# Minibinder mutations against a PAS domain-containing protein from Euzebyales

The binder covered a stretch of β-strands and the bordering helices and loops on its target, a PAS domain-containing protein from Euzebyales. The surface mixed hydrophobic side chains with threonines and histidines. All structures and binding effects were computed, not measured, and may be mistaken.

Target sequence: MRSPRRGVGPRPLSLHERKMMSGASRPDGGGTAVVIVDRRWKVTHVSPRFTELLGWPPELVSGRSLADLAHPDDQGGFQAALHELDLLGFASLDCRVCHHTGGWWRLAGTMTGHQQLMTLLCEVQPQD

Starting binder, 88 residues: NSFYSANLSEGEKLELEGIEVKVSMVASLMRLGVSKRDIKENNDVFNDIVDGKASPENEFFQKVLELLKEKDPELYKEVMDFLKKLSQ

A script chose the mutations, all in the binder. Each variant was built from and compared with the incumbent, the best design so far.

## 1. N47H

Asn47, in binder helix 2, lay against target His114. Its replacement was predicted to be tolerated, and the starting design remained the incumbent. His47 found no lasting partner, suggesting that the original contact contributed little.

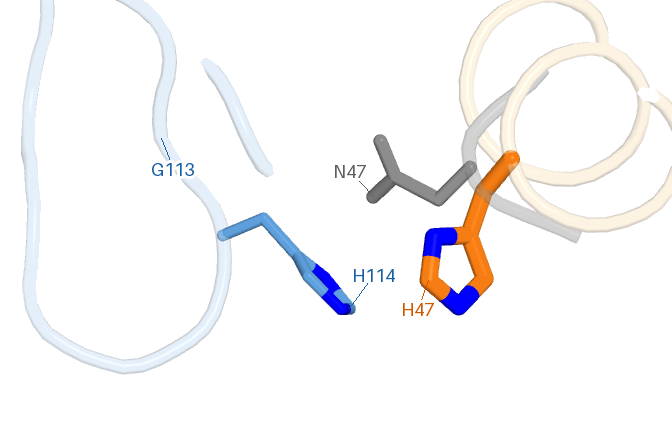
N47H near target Gly113 and His114, with the old side chain gray, the new one orange and target residues blue. The close-ups each come from a single predicted structure, whose polar contacts are dashed; the description keeps to bonds found in a majority of the models.

## 2. K40Y/D51S

In helix 2, Lys40 rested on target Leu88, and Asp51 hydrogen-bonded to target His114. Predicted affinity decreased, and the pair was dropped. No reliable binding geometry emerged, so either the added ring or the missing carboxylate could have been responsible.

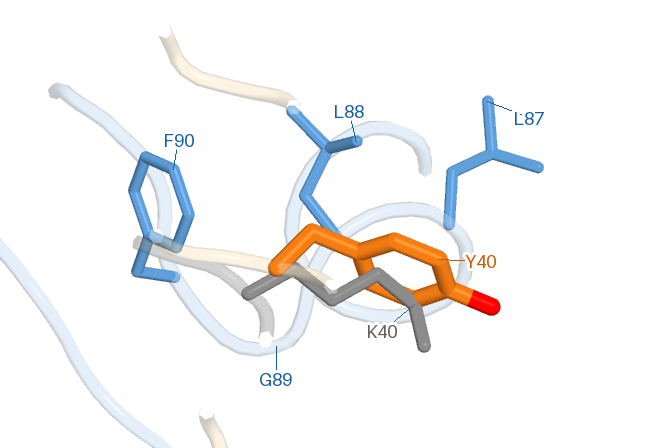
K40Y beside target Leu87, Leu88, Gly89 and Phe90.

## 3. V23Y/K40Y/N43Y

Val23, in helix 1, nestled among target Thr110, Met111, Thr112, Thr119 and Leu121. Lys40 touched target Leu88, while Asn43 hydrogen-bonded to target Thr112 and the Gly89 backbone. The three tyrosines were predicted to be severely damaging and were discarded. The binder's placement became uncertain, perhaps because the rings crowded a closely fitted interface.

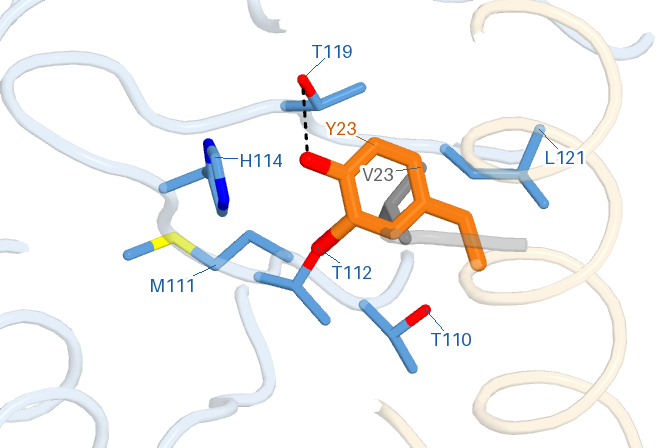
V23Y among target Thr110, Met111, Thr112, His114, Thr119 and Leu121.

## 4. F3L/V23Y

Phe3, in the binder's N-terminal loop, covered target Val34, Ile36, His45 and Val46, and Val23 occupied its threonine-lined site. This variant was predicted to bind far more weakly and was rejected. It too could not be placed reliably. The recurring tyrosine at 23 made crowding plausible, although losing the Phe3 ring may also have mattered.

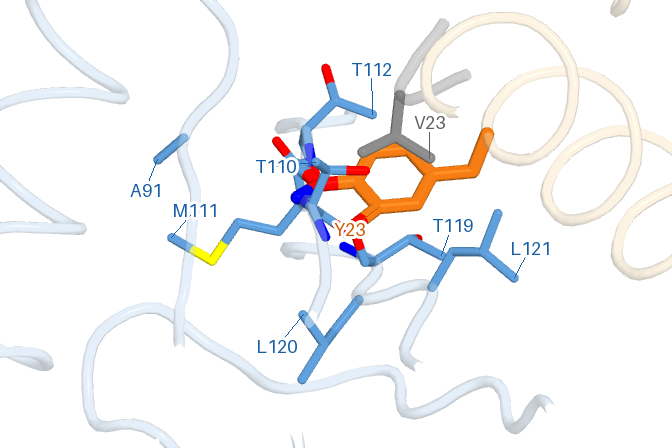
V23Y with target Ala91, Thr110, Met111, Thr112, Thr119, Leu120 and Leu121.

## 5. L16F/N47R

Leu16, in helix 1, contacted target Ile36 and His45, and Asn47 contacted target His114. The pair was predicted to be advantageous, and the variant became the incumbent. Neither new side chain held a persistent contact. However, binder Glu15 gained a hydrogen bond to target His114, Ile19 met that same histidine, and Val26 reached target Thr112, which lost its bond to Asn43. The benefit may have been indirect.

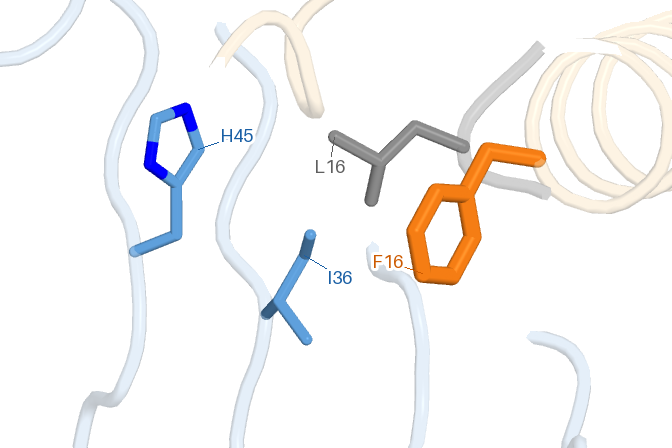
L16F near target Ile36 and His45.

## 6. E78R

Glu78, in helix 4, formed a salt bridge with target Lys19. Reversing its charge was predicted to be harmless, and the incumbent stayed. Arg78 had no stable partner and the binder shifted on the target, so this bridge appeared dispensable.

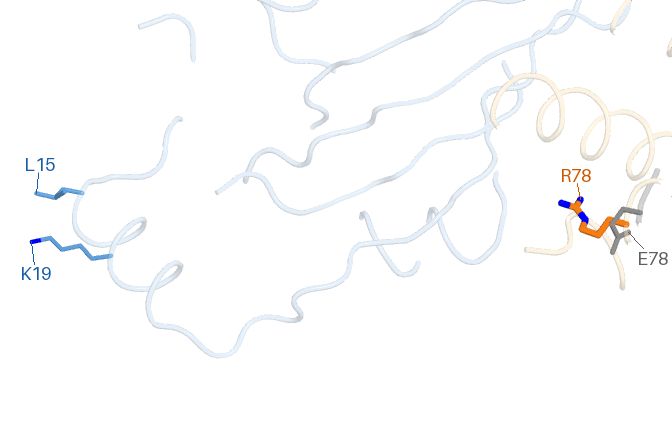
E78R near target Leu15 and Lys19.

## 7. S24D/K36S/E74V

Binder Ser24 grazed target Leu15 and Leu121, and Glu74 touched target His16. Lys36, in helix 2, formed a salt bridge with target Glu84 and lay across Leu88 and Phe90. Predicted affinity was much lower, and none of the mutations was kept. No dependable complex was obtained. Removing the bridge or putting a charge beside leucines could each have been costly.

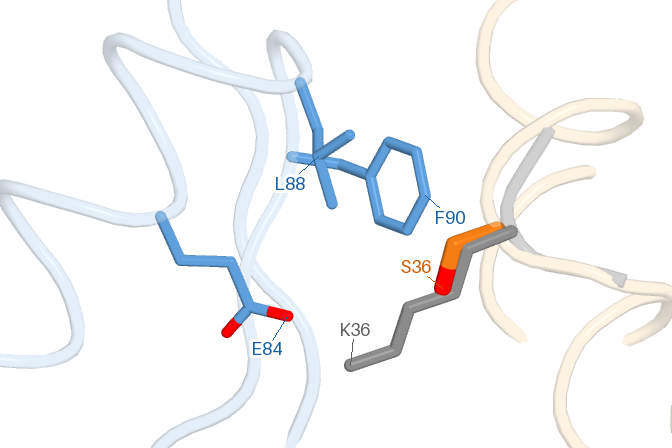
K36S with target Glu84, Leu88 and Phe90, the variant superimposed on the earlier design's pose.

## 8. R47N

Arg47 had no consistent contact with the target. With asparagine restored, predicted affinity increased, and this variant took over as incumbent. Asn47 also lacked a partner, but binder Phe16, Val23 and Ala27 gained contacts with target His45, Thr119 and Thr110, respectively. Helix 1 may have seated better, though the local contacts did not show why.

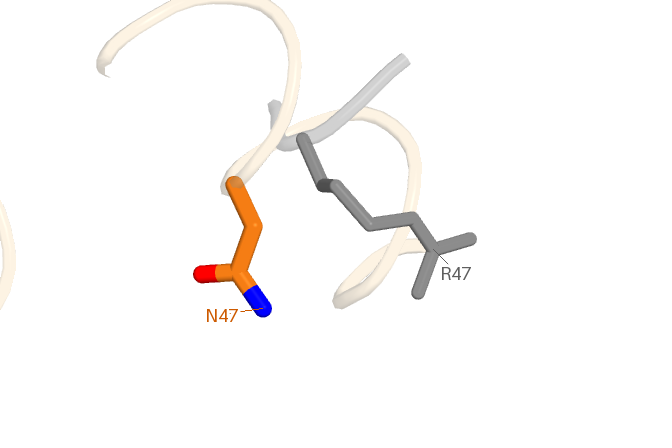
R47N, with no target residue close enough to be drawn.

## 9. K22F

Lys22, in helix 1, leaned on target Thr112 and hydrogen-bonded to the Gly113 backbone. Phenylalanine was predicted to be very harmful and was not adopted. The ring still touched Thr112 but could not form the hydrogen bond. A bulky, nonpolar group probably suited this polar patch poorly.

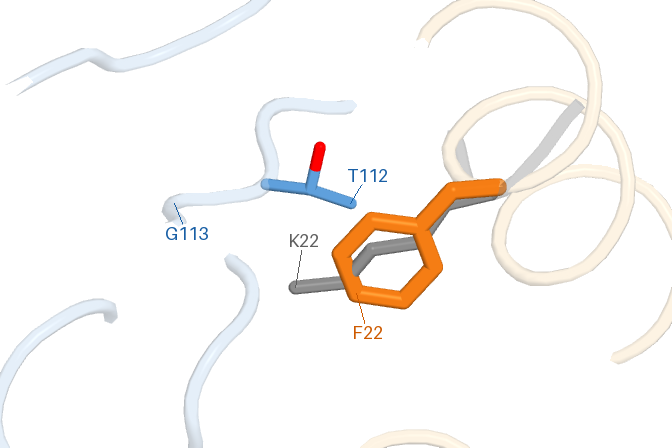
K22F beside target Thr112 and Gly113.

## 10. N1S/I19L/N43Q

Binder Asn1 skimmed target Val34, Ser47 and Arg49, Ile19 rested on target Thr119, and Asn43 only brushed target Gly89. The variant was predicted to bind more tightly, so all three mutations were carried forward. Ser1 remained marginal, Leu19 spanned target His114 and Thr119, and Gln43 hydrogen-bonded to the Gly89 backbone. Binder Tyr4 also gained target Thr51. Glutamine's longer reach and leucine's different branching may have helped, but neither was tested alone.

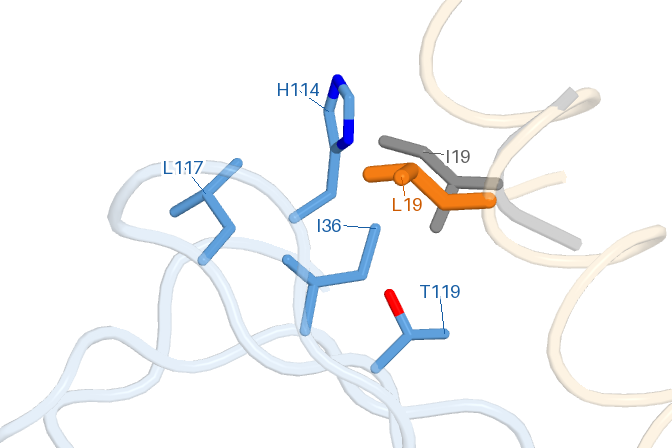
I19L among target Ile36, His114, Leu117 and Thr119.

## 11. Y4F/V23E/E74Y

Binder Tyr4 lay against target Ser47, Pro48, Thr51 and Pro58, Val23 sat in its usual site, and Glu74 had no regular partner. Predicted affinity decreased sharply, leaving the incumbent in place. The binding mode was unresolved. Burying a carboxylate at 23 was a plausible cause, as was removing the Tyr4 hydroxyl.

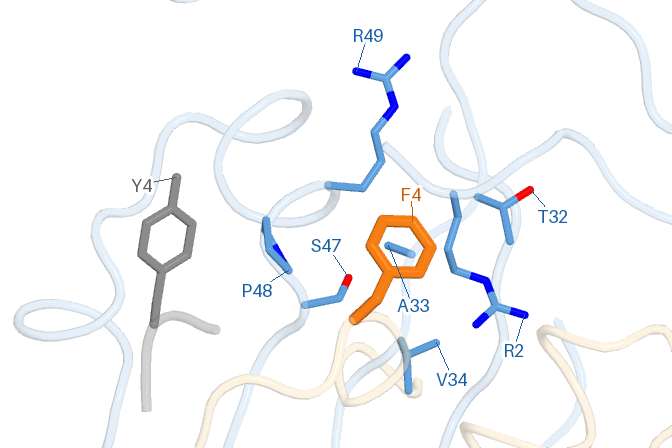
Y4F with target Arg2, Thr32, Ala33, Val34, Ser47, Pro48 and Arg49, the variant overlaid on the earlier design's pose.

## 12. S1F/V26M

Ser1 lightly touched target Ser47 and Pro48, while Val26, in helix 1, met target Phe90, Thr110 and Thr112. Predicted affinity was essentially unchanged, and the incumbent was retained. Phe1 found no stable contact, and Met26 only grazed valine's partners. Gains elsewhere, including a hydrogen bond from binder Lys22 to target Thr112, may have compensated.

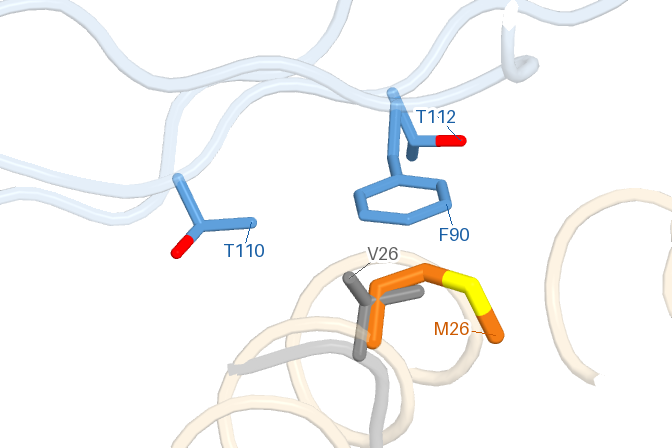
V26M near target Phe90, Thr110 and Thr112.

## 13. S5L/L19S

Binder Ser5 brushed target His45, and Leu19 contacted target His114 and Thr119. The pair was predicted to be tolerated but did not displace the incumbent. Leu5 made no lasting contact, whereas Ser19 touched and hydrogen-bonded to Thr119. Pairing the two hydroxyls possibly offset the lost hydrophobic surface.

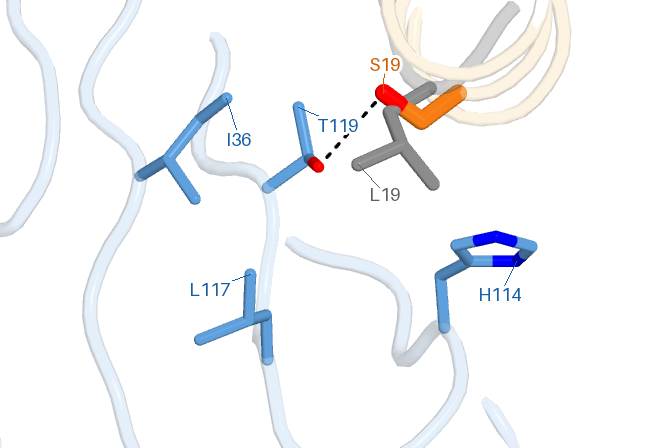
L19S among target Ile36, His114, Leu117 and Thr119.

## 14. L19M/K22N/V23A

Along helix 1, Leu19 touched target His114 and Thr119, Lys22 bonded to the target Gly113 backbone, and Val23 filled its site. The variant was predicted to bind about as tightly as the incumbent, which stayed. Met19 reached target Ile36, Leu117 and Thr119, while Asn22 and Ala23 made only glancing contacts. Methionine may have made up for the smaller residues, and the Lys22 hydrogen bond appeared nonessential in this setting.

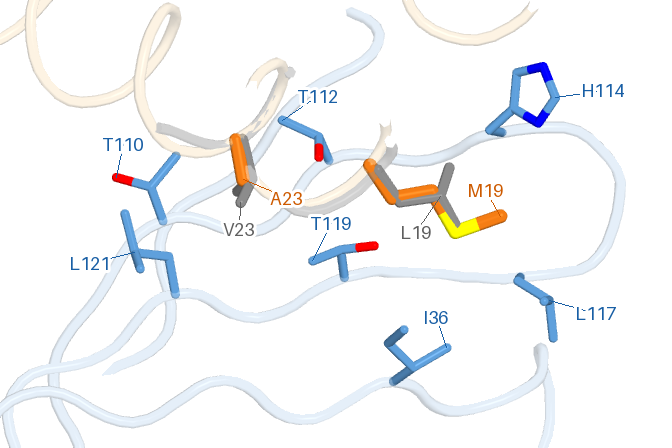
V23A and L19M with target Ile36, Thr110, Thr112, His114, Leu117, Thr119 and Leu121.

## 15. S1I/Y4F/R31Q

Ser1 grazed target Ser47 and Pro48, Tyr4 contacted both along with Thr51 and Pro58, and binder Arg31 had no steady partner. The combination was predicted to be harmful and was set aside. None of the new residues engaged the target consistently. The loss of contacts at position 4 suggested that the hydroxyl helped hold the loop, although Y4F was never isolated.

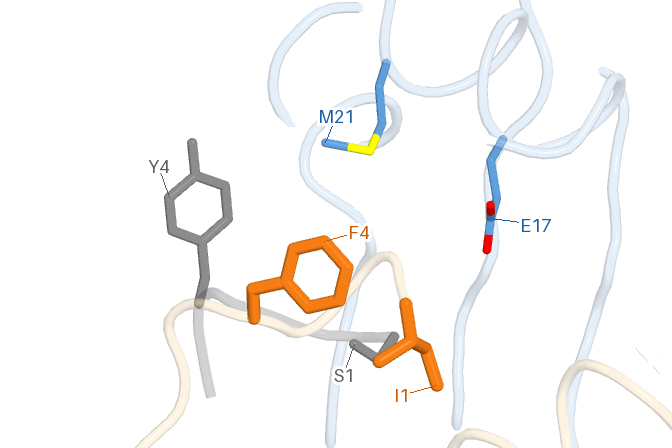
Y4F and S1I near target Glu17 and Met21, with the old binder superimposed on the new pose.

## 16. F16L

Phe16 lay against target Ile36 and His45. Predicted affinity was higher with leucine restored, and this variant became the incumbent. Leu16 kept only His45, while binder Gln43 settled against target Gly89. These contacts did not explain the gain. Phenylalanine had entered as part of a favorable pair, so its value may have depended on the surrounding sequence.

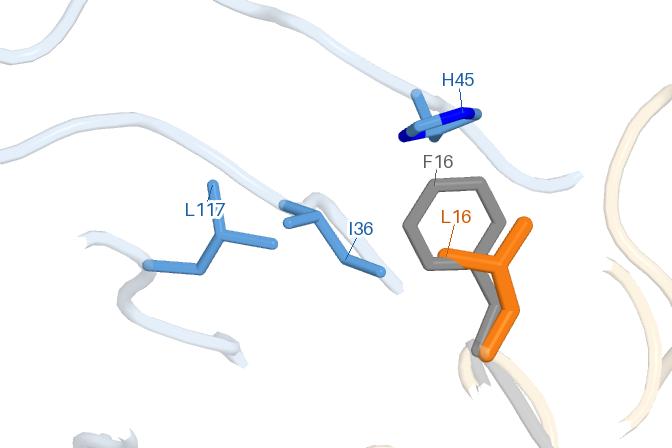
F16L near target Ile36, His45 and Leu117.

## 17. K22F/V23A

Lys22 contacted target Thr112 and bonded to the Gly113 backbone, and Val23 retained its usual partners. The variant was predicted to bind more weakly and was rejected. Phe22 touched only target Thr112 and Ala23 only Thr119, while binder Val50 and Asp51 lost target His114. Phenylalanine was the likelier cause, since it had been unfavorable alone and Ala23 had been accommodated in variant 14.

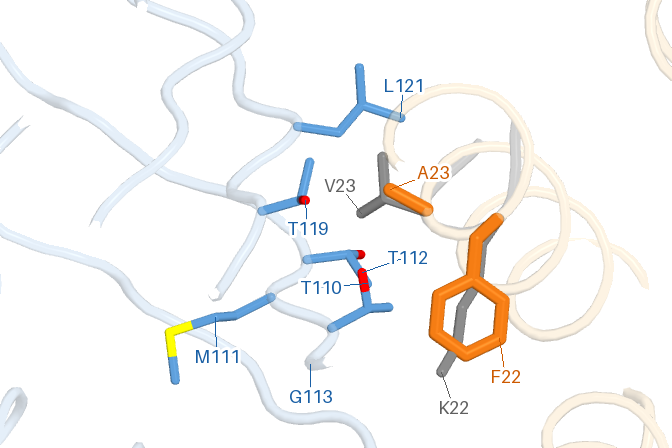
V23A and K22F with target Thr110, Met111, Thr112, Gly113, Thr119 and Leu121.

## The final design and the target's preferences

Variant 16 was the best overall. It differed from the start by N1S/I19L/N43Q and was predicted to bind far more tightly, with a confidently modelled interface.

Final sequence: SSFYSANLSEGEKLELEGLEVKVSMVASLMRLGVSKRDIKENQDVFNDIVDGKASPENEFFQKVLELLKEKDPELYKEVMDFLKKLSQ

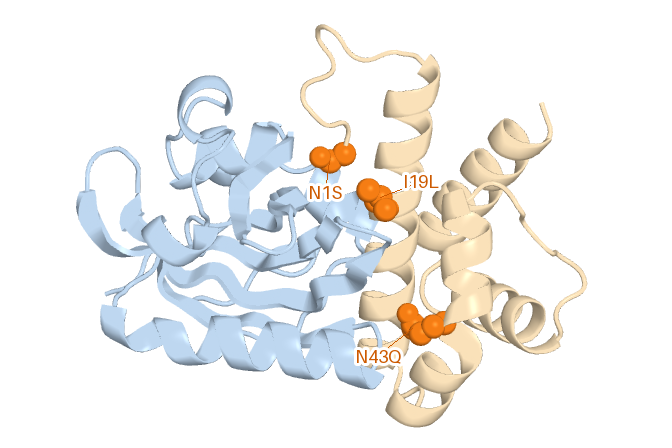
The final complex, with the target pale blue, the binder pale orange and side chains that differ from the start as orange spheres.

The predictions favored a compact, nonpolar residue at binder position 23, among the target's strand threonines and Leu121. Nearby, they favored leucine at 16 against target His45 in the final sequence, and lysine at 22 by the target Gly113 backbone. Position 19 was permissive, accepting leucine, serine or methionine alongside other mutations.

At one end, the preferred design placed Phe3 on the target patch around Val34 and Ile36, with Tyr4 hydrogen-bonded to target Thr51. At the other, binder Val26, Met30 and Ile39 gathered around target Phe90, and Lys36 paired with target Glu84. Binder Lys40, Gln43 and Asp51 met target Leu88, Gly89 and His114, respectively. Many of these positions were never varied alone.

The clearest mutation to avoid was phenylalanine at 22. The predictions also disfavored arginine at 47 relative to asparagine and, less conclusively because they occurred only in combinations, tyrosine or glutamate at 23, tyrosine at 40 and phenylalanine at 4.